# Fitting a nanobody to a SnoaL-like domain

A tryptophan sits on a strand of this SnoaL-like domain-containing protein, in a site it shares with a helix, other strands and proline-rich loops. All structures and binding outcomes described here are computed predictions, and none comes from an experiment.

Target sequence: MTRSPADLMRVNLLEVFNEPDPVRRAAVIAENYAEDVVWHEPDRVNHGRTEFVRRAAELLAETPDWAFRPAGPASGLDDIGHLGFEFGPVGRPPVVTGMDIARTDNGVIVELYTIVTEAPQP

Starting nanobody: QVQLQESGGGLVQAGGSLRLSCAASGITISRYFVAWYRQTPGKQRERIAIIDLQGDIDYVDSVKGRFTISRDDAKNTMYLQMNSLIPEDTAVYYCNLFTYNGLRKIEFWGRGTQVTVSS

In silico complex, binder last:
Amino acid sequence: MTRSPADLMRVNLLEVFNEPDPVRRAAVIAENYAEDVVWHEPDRVNHGRTEFVRRAAELLAETPDWAFRPAGPASGLDDIGHLGFEFGPVGRPPVVTGMDIARTDNGVIVELYTIVTEAPQP
Amino acid sequence: QVQLQESGGGLVQAGGSLRLSCAASGITISRYFVAWYRQTPGKQRERIAIIDLQGDIDYVDSVKGRFTISRDDAKNTMYLQMNSLIPEDTAVYYCNLFTYNGLRKIEFWGRGTQVTVSS
């Protein structure tokens, strides 16, 4: 019934950031994220579900032939979840690698931090 | 200021060849994905060739074997050699550079050059 932090990290990566159908993506976000969720990226912060949905859609539309995939197992400690990821063209080496860390509360993500550990430097 | 300038377009008979060039200023192309796109009126731009950050090259099926993408980092210029042209290749051709800084895409486009292949 109540999803663990580790399960929520898998939902985030696989059912939101790898879900091309915006109706399904929005439904997953409504079910598994707080209304006032905060998503921290390296150079922006997204407040609330509305900004989260908009930014996730924008990110996926920029490179539609790229995908996120897990790097290692999802894990959790208390109300914190962690999952490493790779991002890049399907079937090719990743372009971006990093991790997601989330604070959860009663089966939903309240805060999400996306940390990039390797990326191109322009 | 970043600028991409295409050249080499024009009118050519079917079966002929053209070489498109795209000179970059204000950035160093070796740190970017380099790509060529084309667009016919009323249709979306189509990526037809790309060189990734490791130097690996990919083409769409419709141009594979006929078109060759390359770059010359010393001249900060990318190229598209187009051989065995057919009327279906008629389009505006755009050069494109992109990369990622974190999860933010950084992207630049040229203004485009017209290629017209007569039958």

Numbering is sequential along each chain, with no antibody scheme. Every mutation is in the nanobody, whose binding loops are CDR1, CDR2 and CDR3. Each mutant is built on and compared with the reference, the best design so far, which changes only where stated.

## Y100R

In CDR3, Y100 hydrogen-bonds to target T63 and lies against T63, W66, F87 and V96. What does arginine do here?

Prediction: The mutant comes out ahead and becomes the reference. R100 keeps the T63 bond and aromatic contacts, adding a salt bridge to target E62 and a hydrogen bond to the L59 backbone. Its long stem probably replaces some ring packing while its charged tip engages the helix.

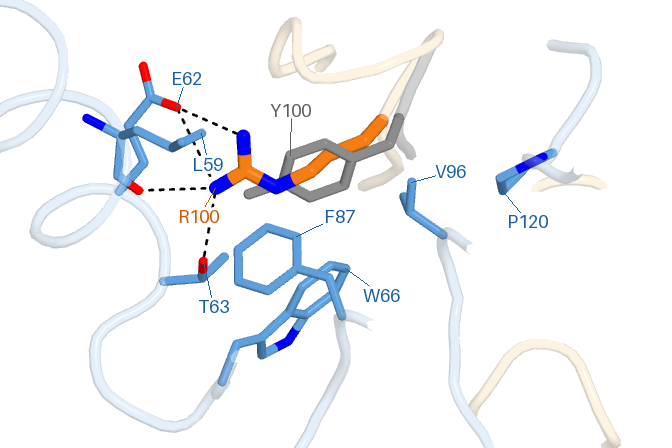
Y100R, with the old side chain gray, the new one orange, and target residues including L59, E62, T63 and W66 blue. Here and below, any dashes link polar atoms that lie close in one sampled model; the discussion ignores those that don't recur across predictions.

## R31S/N101S

R31 in CDR1 hydrogen-bonds to the target's Q121 backbone, and both it and N101 in CDR3 touch target P122. How do serines fare?

Prediction: The effect is positive, and both mutations enter the reference. S101 still meets P122, while S31 only grazes the target's tail. These contacts do not explain the gain.

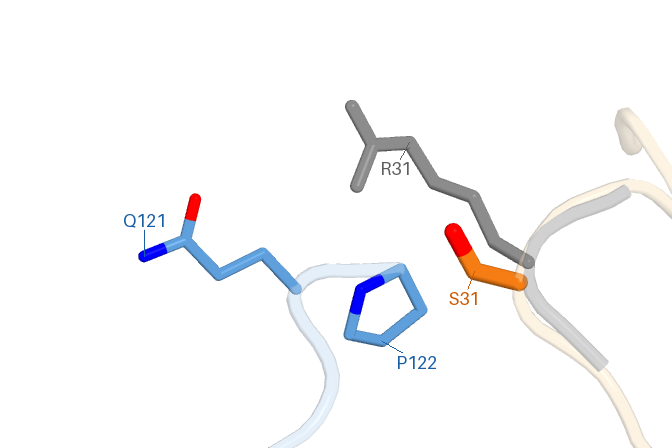
R31S beside target Q121 and P122.

## F33Y/Q54Y/K105L

F33 in CDR1 rests on target W66, P89 and V95, Q54 in CDR2 on target P93, and K105 in CDR3 on target E62. What follows from changing all three?

Prediction: This is a poorer predicted binder. Y54 adds a hydrogen bond to the target's P94 backbone and L105 still meets E62, but Y33 keeps only W66, and binder F98 loses target T63 and W66. The hydroxyl at 33 may suit this nonpolar patch poorly.

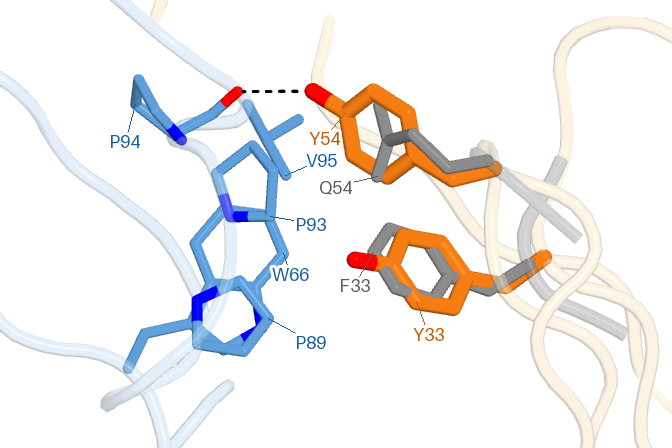
F33Y and Q54Y with target W66, P89, P93, P94 and V95.

## G102M

G102 in CDR3 only brushes target V96, V116 and A119. What happens when it gains a side chain?

Prediction: Methionine is predicted to be very damaging, leaving no reliable binding pose. The loop may depend on glycine's small size or backbone freedom.

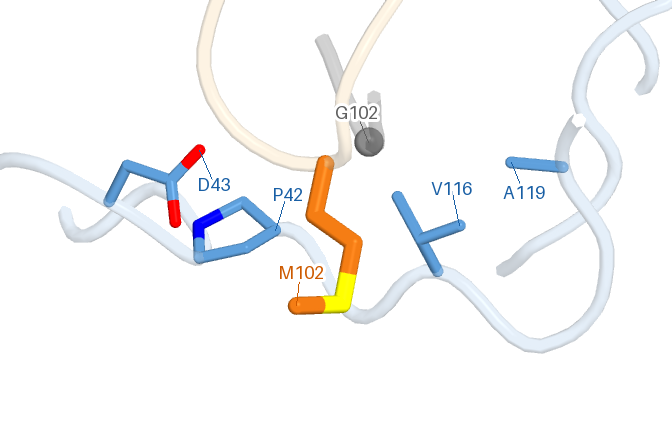
G102M overlaid on the reference pose near target P42, D43, V116 and A119.

## F33G/D56T/S101P

F33 covers the target's W66 patch, D56 in CDR2 forms a salt bridge with target R92, and S101 touches target P122. How does this combination compare?

Prediction: It comes out far behind and cannot be placed confidently. Losing a ring, removing a charge or stiffening CDR3 could each contribute.

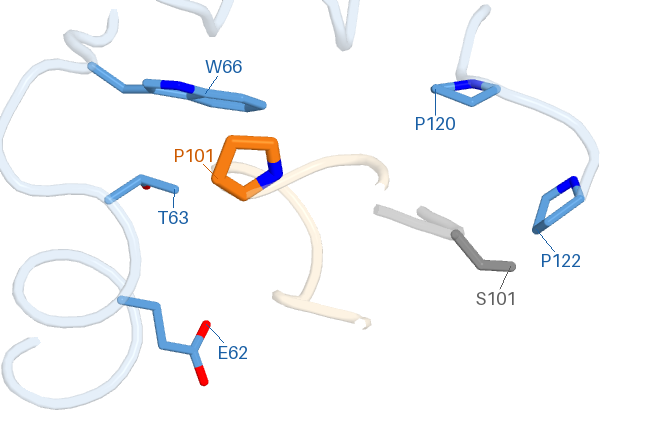
S101P overlaid on the reference pose, with target W66, P120 and P122.

## F33M/K105D

F33 lies against target W66, P89 and V95, and K105 against target E62. What do methionine and aspartate bring?

Prediction: The effect is strongly negative, with no dependable pose. D105 may repel E62, and flexible methionine may replace a flat ring poorly.

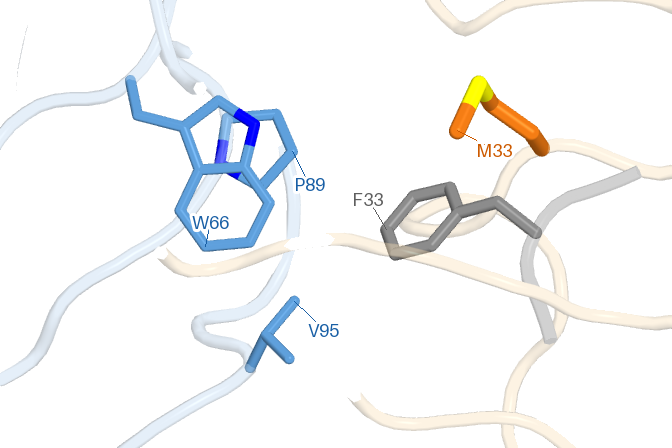
F33M beside target W66, P89 and V95.

## F98Q/G102R

F98 in CDR3 contacts target T63 and W66, while G102 hardly reaches the target. How do polar side chains perform here?

Prediction: The pair is predicted to be very harmful, and no convincing complex emerges. Lost aromatic packing and a disturbed loop are both plausible causes.

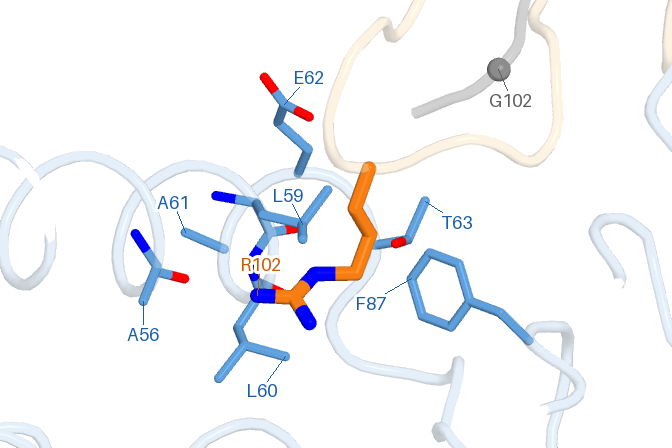
G102R overlaid on the reference pose, with target L59, E62, T63 and F87.

## S31D/D52N/L103Y

S31 skims the target's tail, and D52 in CDR2 pairs with target R92. L103 in CDR3 nestles among target E41, L59, F87 and T114, its backbone hydrogen-bonded to R55. What is the combined effect?

Prediction: The mutant is a much poorer predicted binder, with an uncertain pose. Tyrosine may crowd the leucine's pocket, though either charge change could also matter.

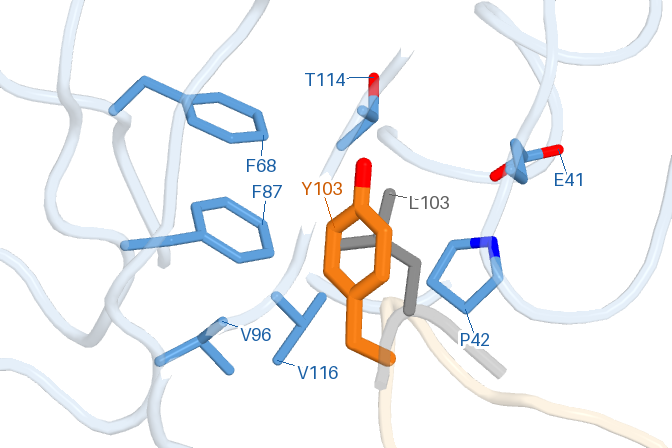
L103Y among target E41, F68, F87 and T114.

## F98Q/T99F

F98 meets target T63 and W66, and its neighbour T99 meets target P122. What if the ring shifts along by one position?

Prediction: The mutant falls far behind, without a trustworthy pose. The two positions face different target residues, so F99 probably cannot stand in for F98.

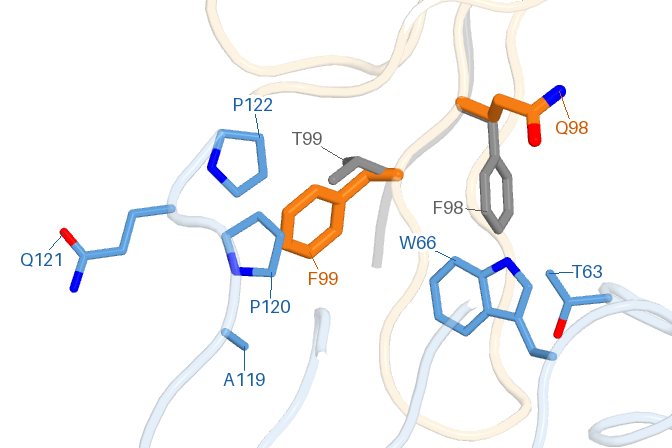
F98Q/T99F overlaid on the reference pose, with target T63, W66 and P122.

## I29L/Q54Y/K105L

I29 in CDR1 has no steady target contact, Q54 touches target P93, and K105 touches target E62. How does this set fare?

Prediction: It is predicted to be advantageous and becomes the reference. Y54 lies on P93 and hydrogen-bonds to the target's P94 backbone, L105 retains E62, and L29 still lacks a steady contact. Binder S31 now rests on target P122. The added bond may help, though no mutation is isolated. F33Y now looks the likely liability in F33Y/Q54Y/K105L.

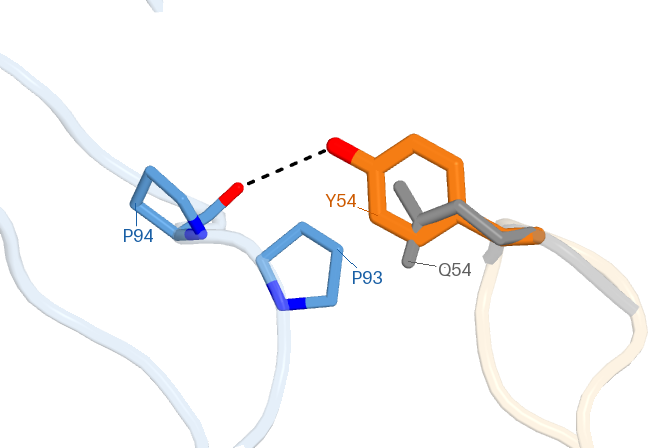
Q54Y beside target P93 and P94.

## S31E/G102Y

S31 hydrogen-bonds to the target's Q121 backbone and touches P122, while G102 makes only glancing contact. What do larger residues do?

Prediction: The effect is negative. Y102 reaches target P42 and V116, but E31 scarcely meets the tail, binder S101 loses target P122, and binder L103 loses target L59. A ring can fit at 102, perhaps at its neighbours' expense.

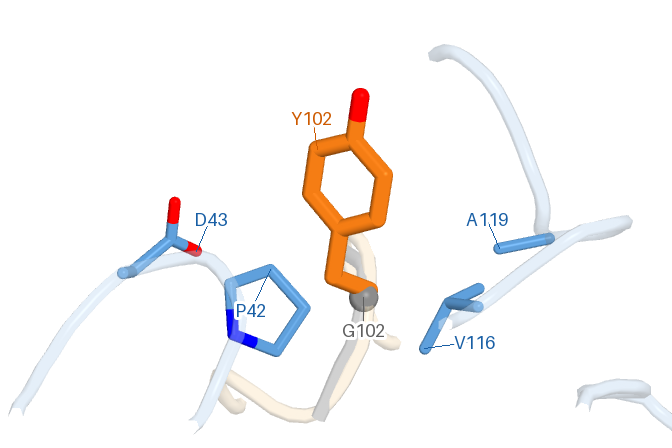
G102Y near target P42, D43, V116 and A119.

## D56G

D56 forms a salt bridge with target R92. What follows from removing its side chain?

Prediction: The mutation is predicted to be highly damaging. G56 has almost no contact with R92, suggesting that the charge pair matters, although glycine may also loosen CDR2.

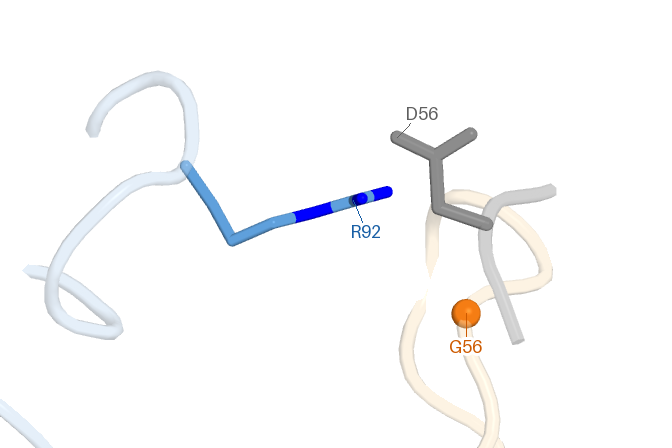
D56G beside target R92.

## S31Q/F33Y/R100N

S31 meets the target's tail, F33 its W66 patch, and R100 its L59, E62, T63, W66 and F87. How do these replacements compare?

Prediction: The mutant comes out far behind, with no reliable placement. Short, neutral asparagine cannot reproduce the salt bridge to E62, which may compound the other changes.

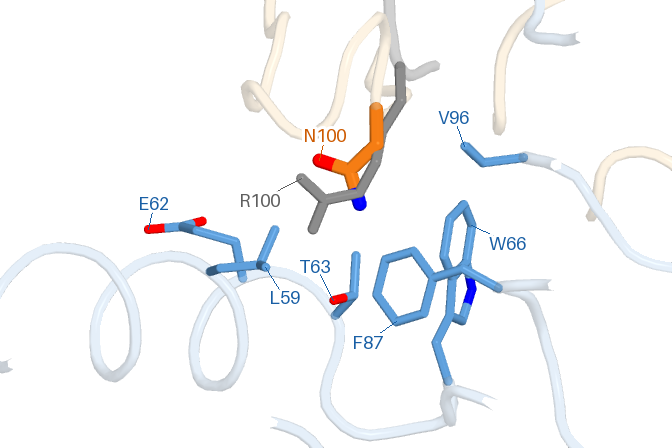
R100N among target L59, E62, T63, W66 and F87.

## F98W

F98 leans on target W66. What does a larger ring do?

Prediction: Tryptophan is predicted to be harmful. It touches target T63 as well as W66, but binder F33 loses target P89, and the binder's framework R47 loses its salt bridge to target D65. The extra bulk may shift the surrounding interface.

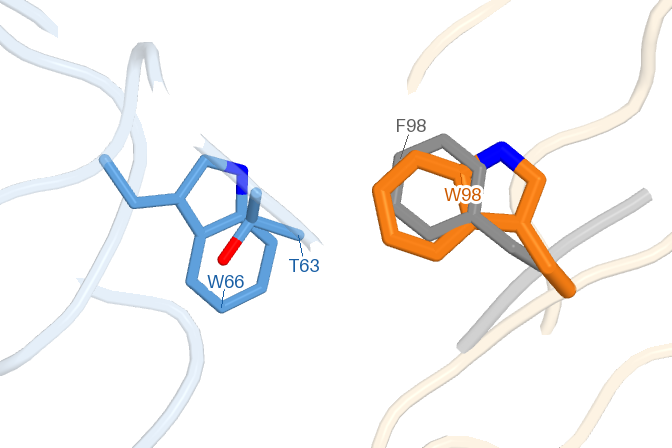
F98W beside target T63 and W66.

## I57E/D58Y/F98M

In CDR2, I57 has no steady target contact and D58 grazes target R92, while F98 in CDR3 touches target W66. Where does this mutant land?

Prediction: It is predicted to be tolerated, about level with the reference, and is not kept. Y58 lies against R92 and hydrogen-bonds to it, while M98 meets target T63 instead of W66. Gains and losses may cancel.

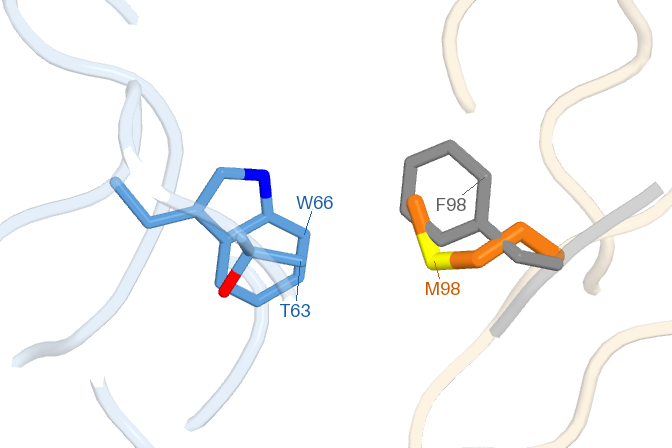
F98M beside target T63 and W66.

## Y54Q/R100Y/L105K

Y54 engages target P93 and P94, R100 spans the target's helix and aromatic residues, and L105 touches target E62. What happens when the starting residues return?

Prediction: The effect is strongly negative. The E62 salt bridge and the hydrogen bonds to the target's P94 and L59 backbones disappear. K105 regains a bond to the E62 backbone, apparently too little to compensate.

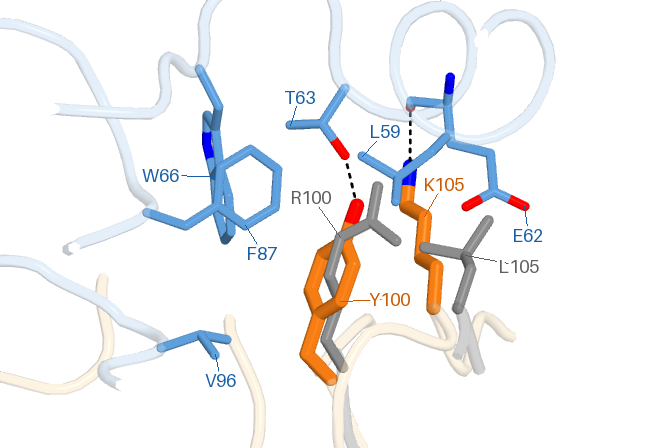
R100Y and L105K with target L59, E62, T63 and W66.

## F33L

F33 contacts target W66, P89 and V95. How does another hydrophobic residue compare?

Prediction: Leucine comes out behind. It keeps only W66, suggesting that the breadth of the phenyl ring matters as well as its nonpolar character.

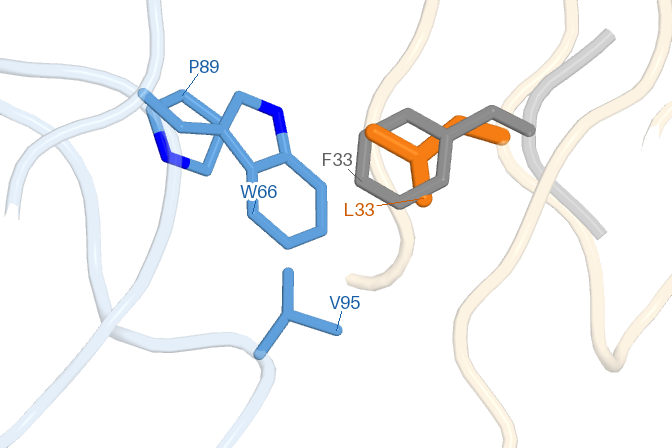
F33L beside target W66, P89 and V95.

## What the target wants

The overall best design carries I29L/R31S/Q54Y/Y100R/N101S/K105L. It is a far better predicted binder than the start, with a moderately confident interface.

Final sequence: QVQLQESGGGLVQAGGSLRLSCAASGITLSSYFVAWYRQTPGKQRERIAIIDLYGDIDYVDSVKGRFTISRDDAKNTMYLQMNSLIPEDTAVYYCNLFTRSGLRLIEFWGRGTQVTVSS

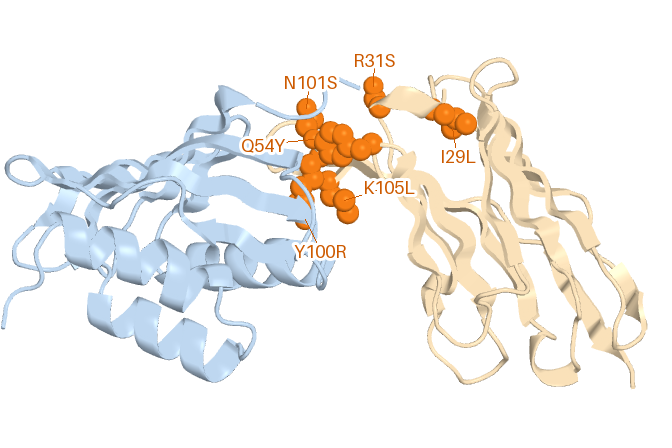
The final complex, with the target pale blue, the binder pale orange and side chains that differ from the start as orange spheres.

The predictions favor nonpolar packing around target W66, flanked by complementary charges. Single mutations give the clearest support to binder F33 across the W66 patch, arginine at 100 reaching target E62, aspartate at 56 facing target R92, and glycine at 102. At 98, phenylalanine is favored over tryptophan, with methionine tolerated in one combination.

Grouped mutations give less direct support to tyrosine at 54 against target P93 and P94, leucines at 103 and 105, and serines at 31 and 101 beside the target's tail. Binder R47 and R104 form modelled salt bridges with target D65 and D43, respectively, but are never varied.

The predictions argue against shrinking the ring at 33 or making it polar, stripping the charge from 56 or 100, enlarging 102, and probably placing an acid beside target E62. A bulkier side chain can add contacts of its own and still give a poorer predicted binder when its neighbours lose theirs.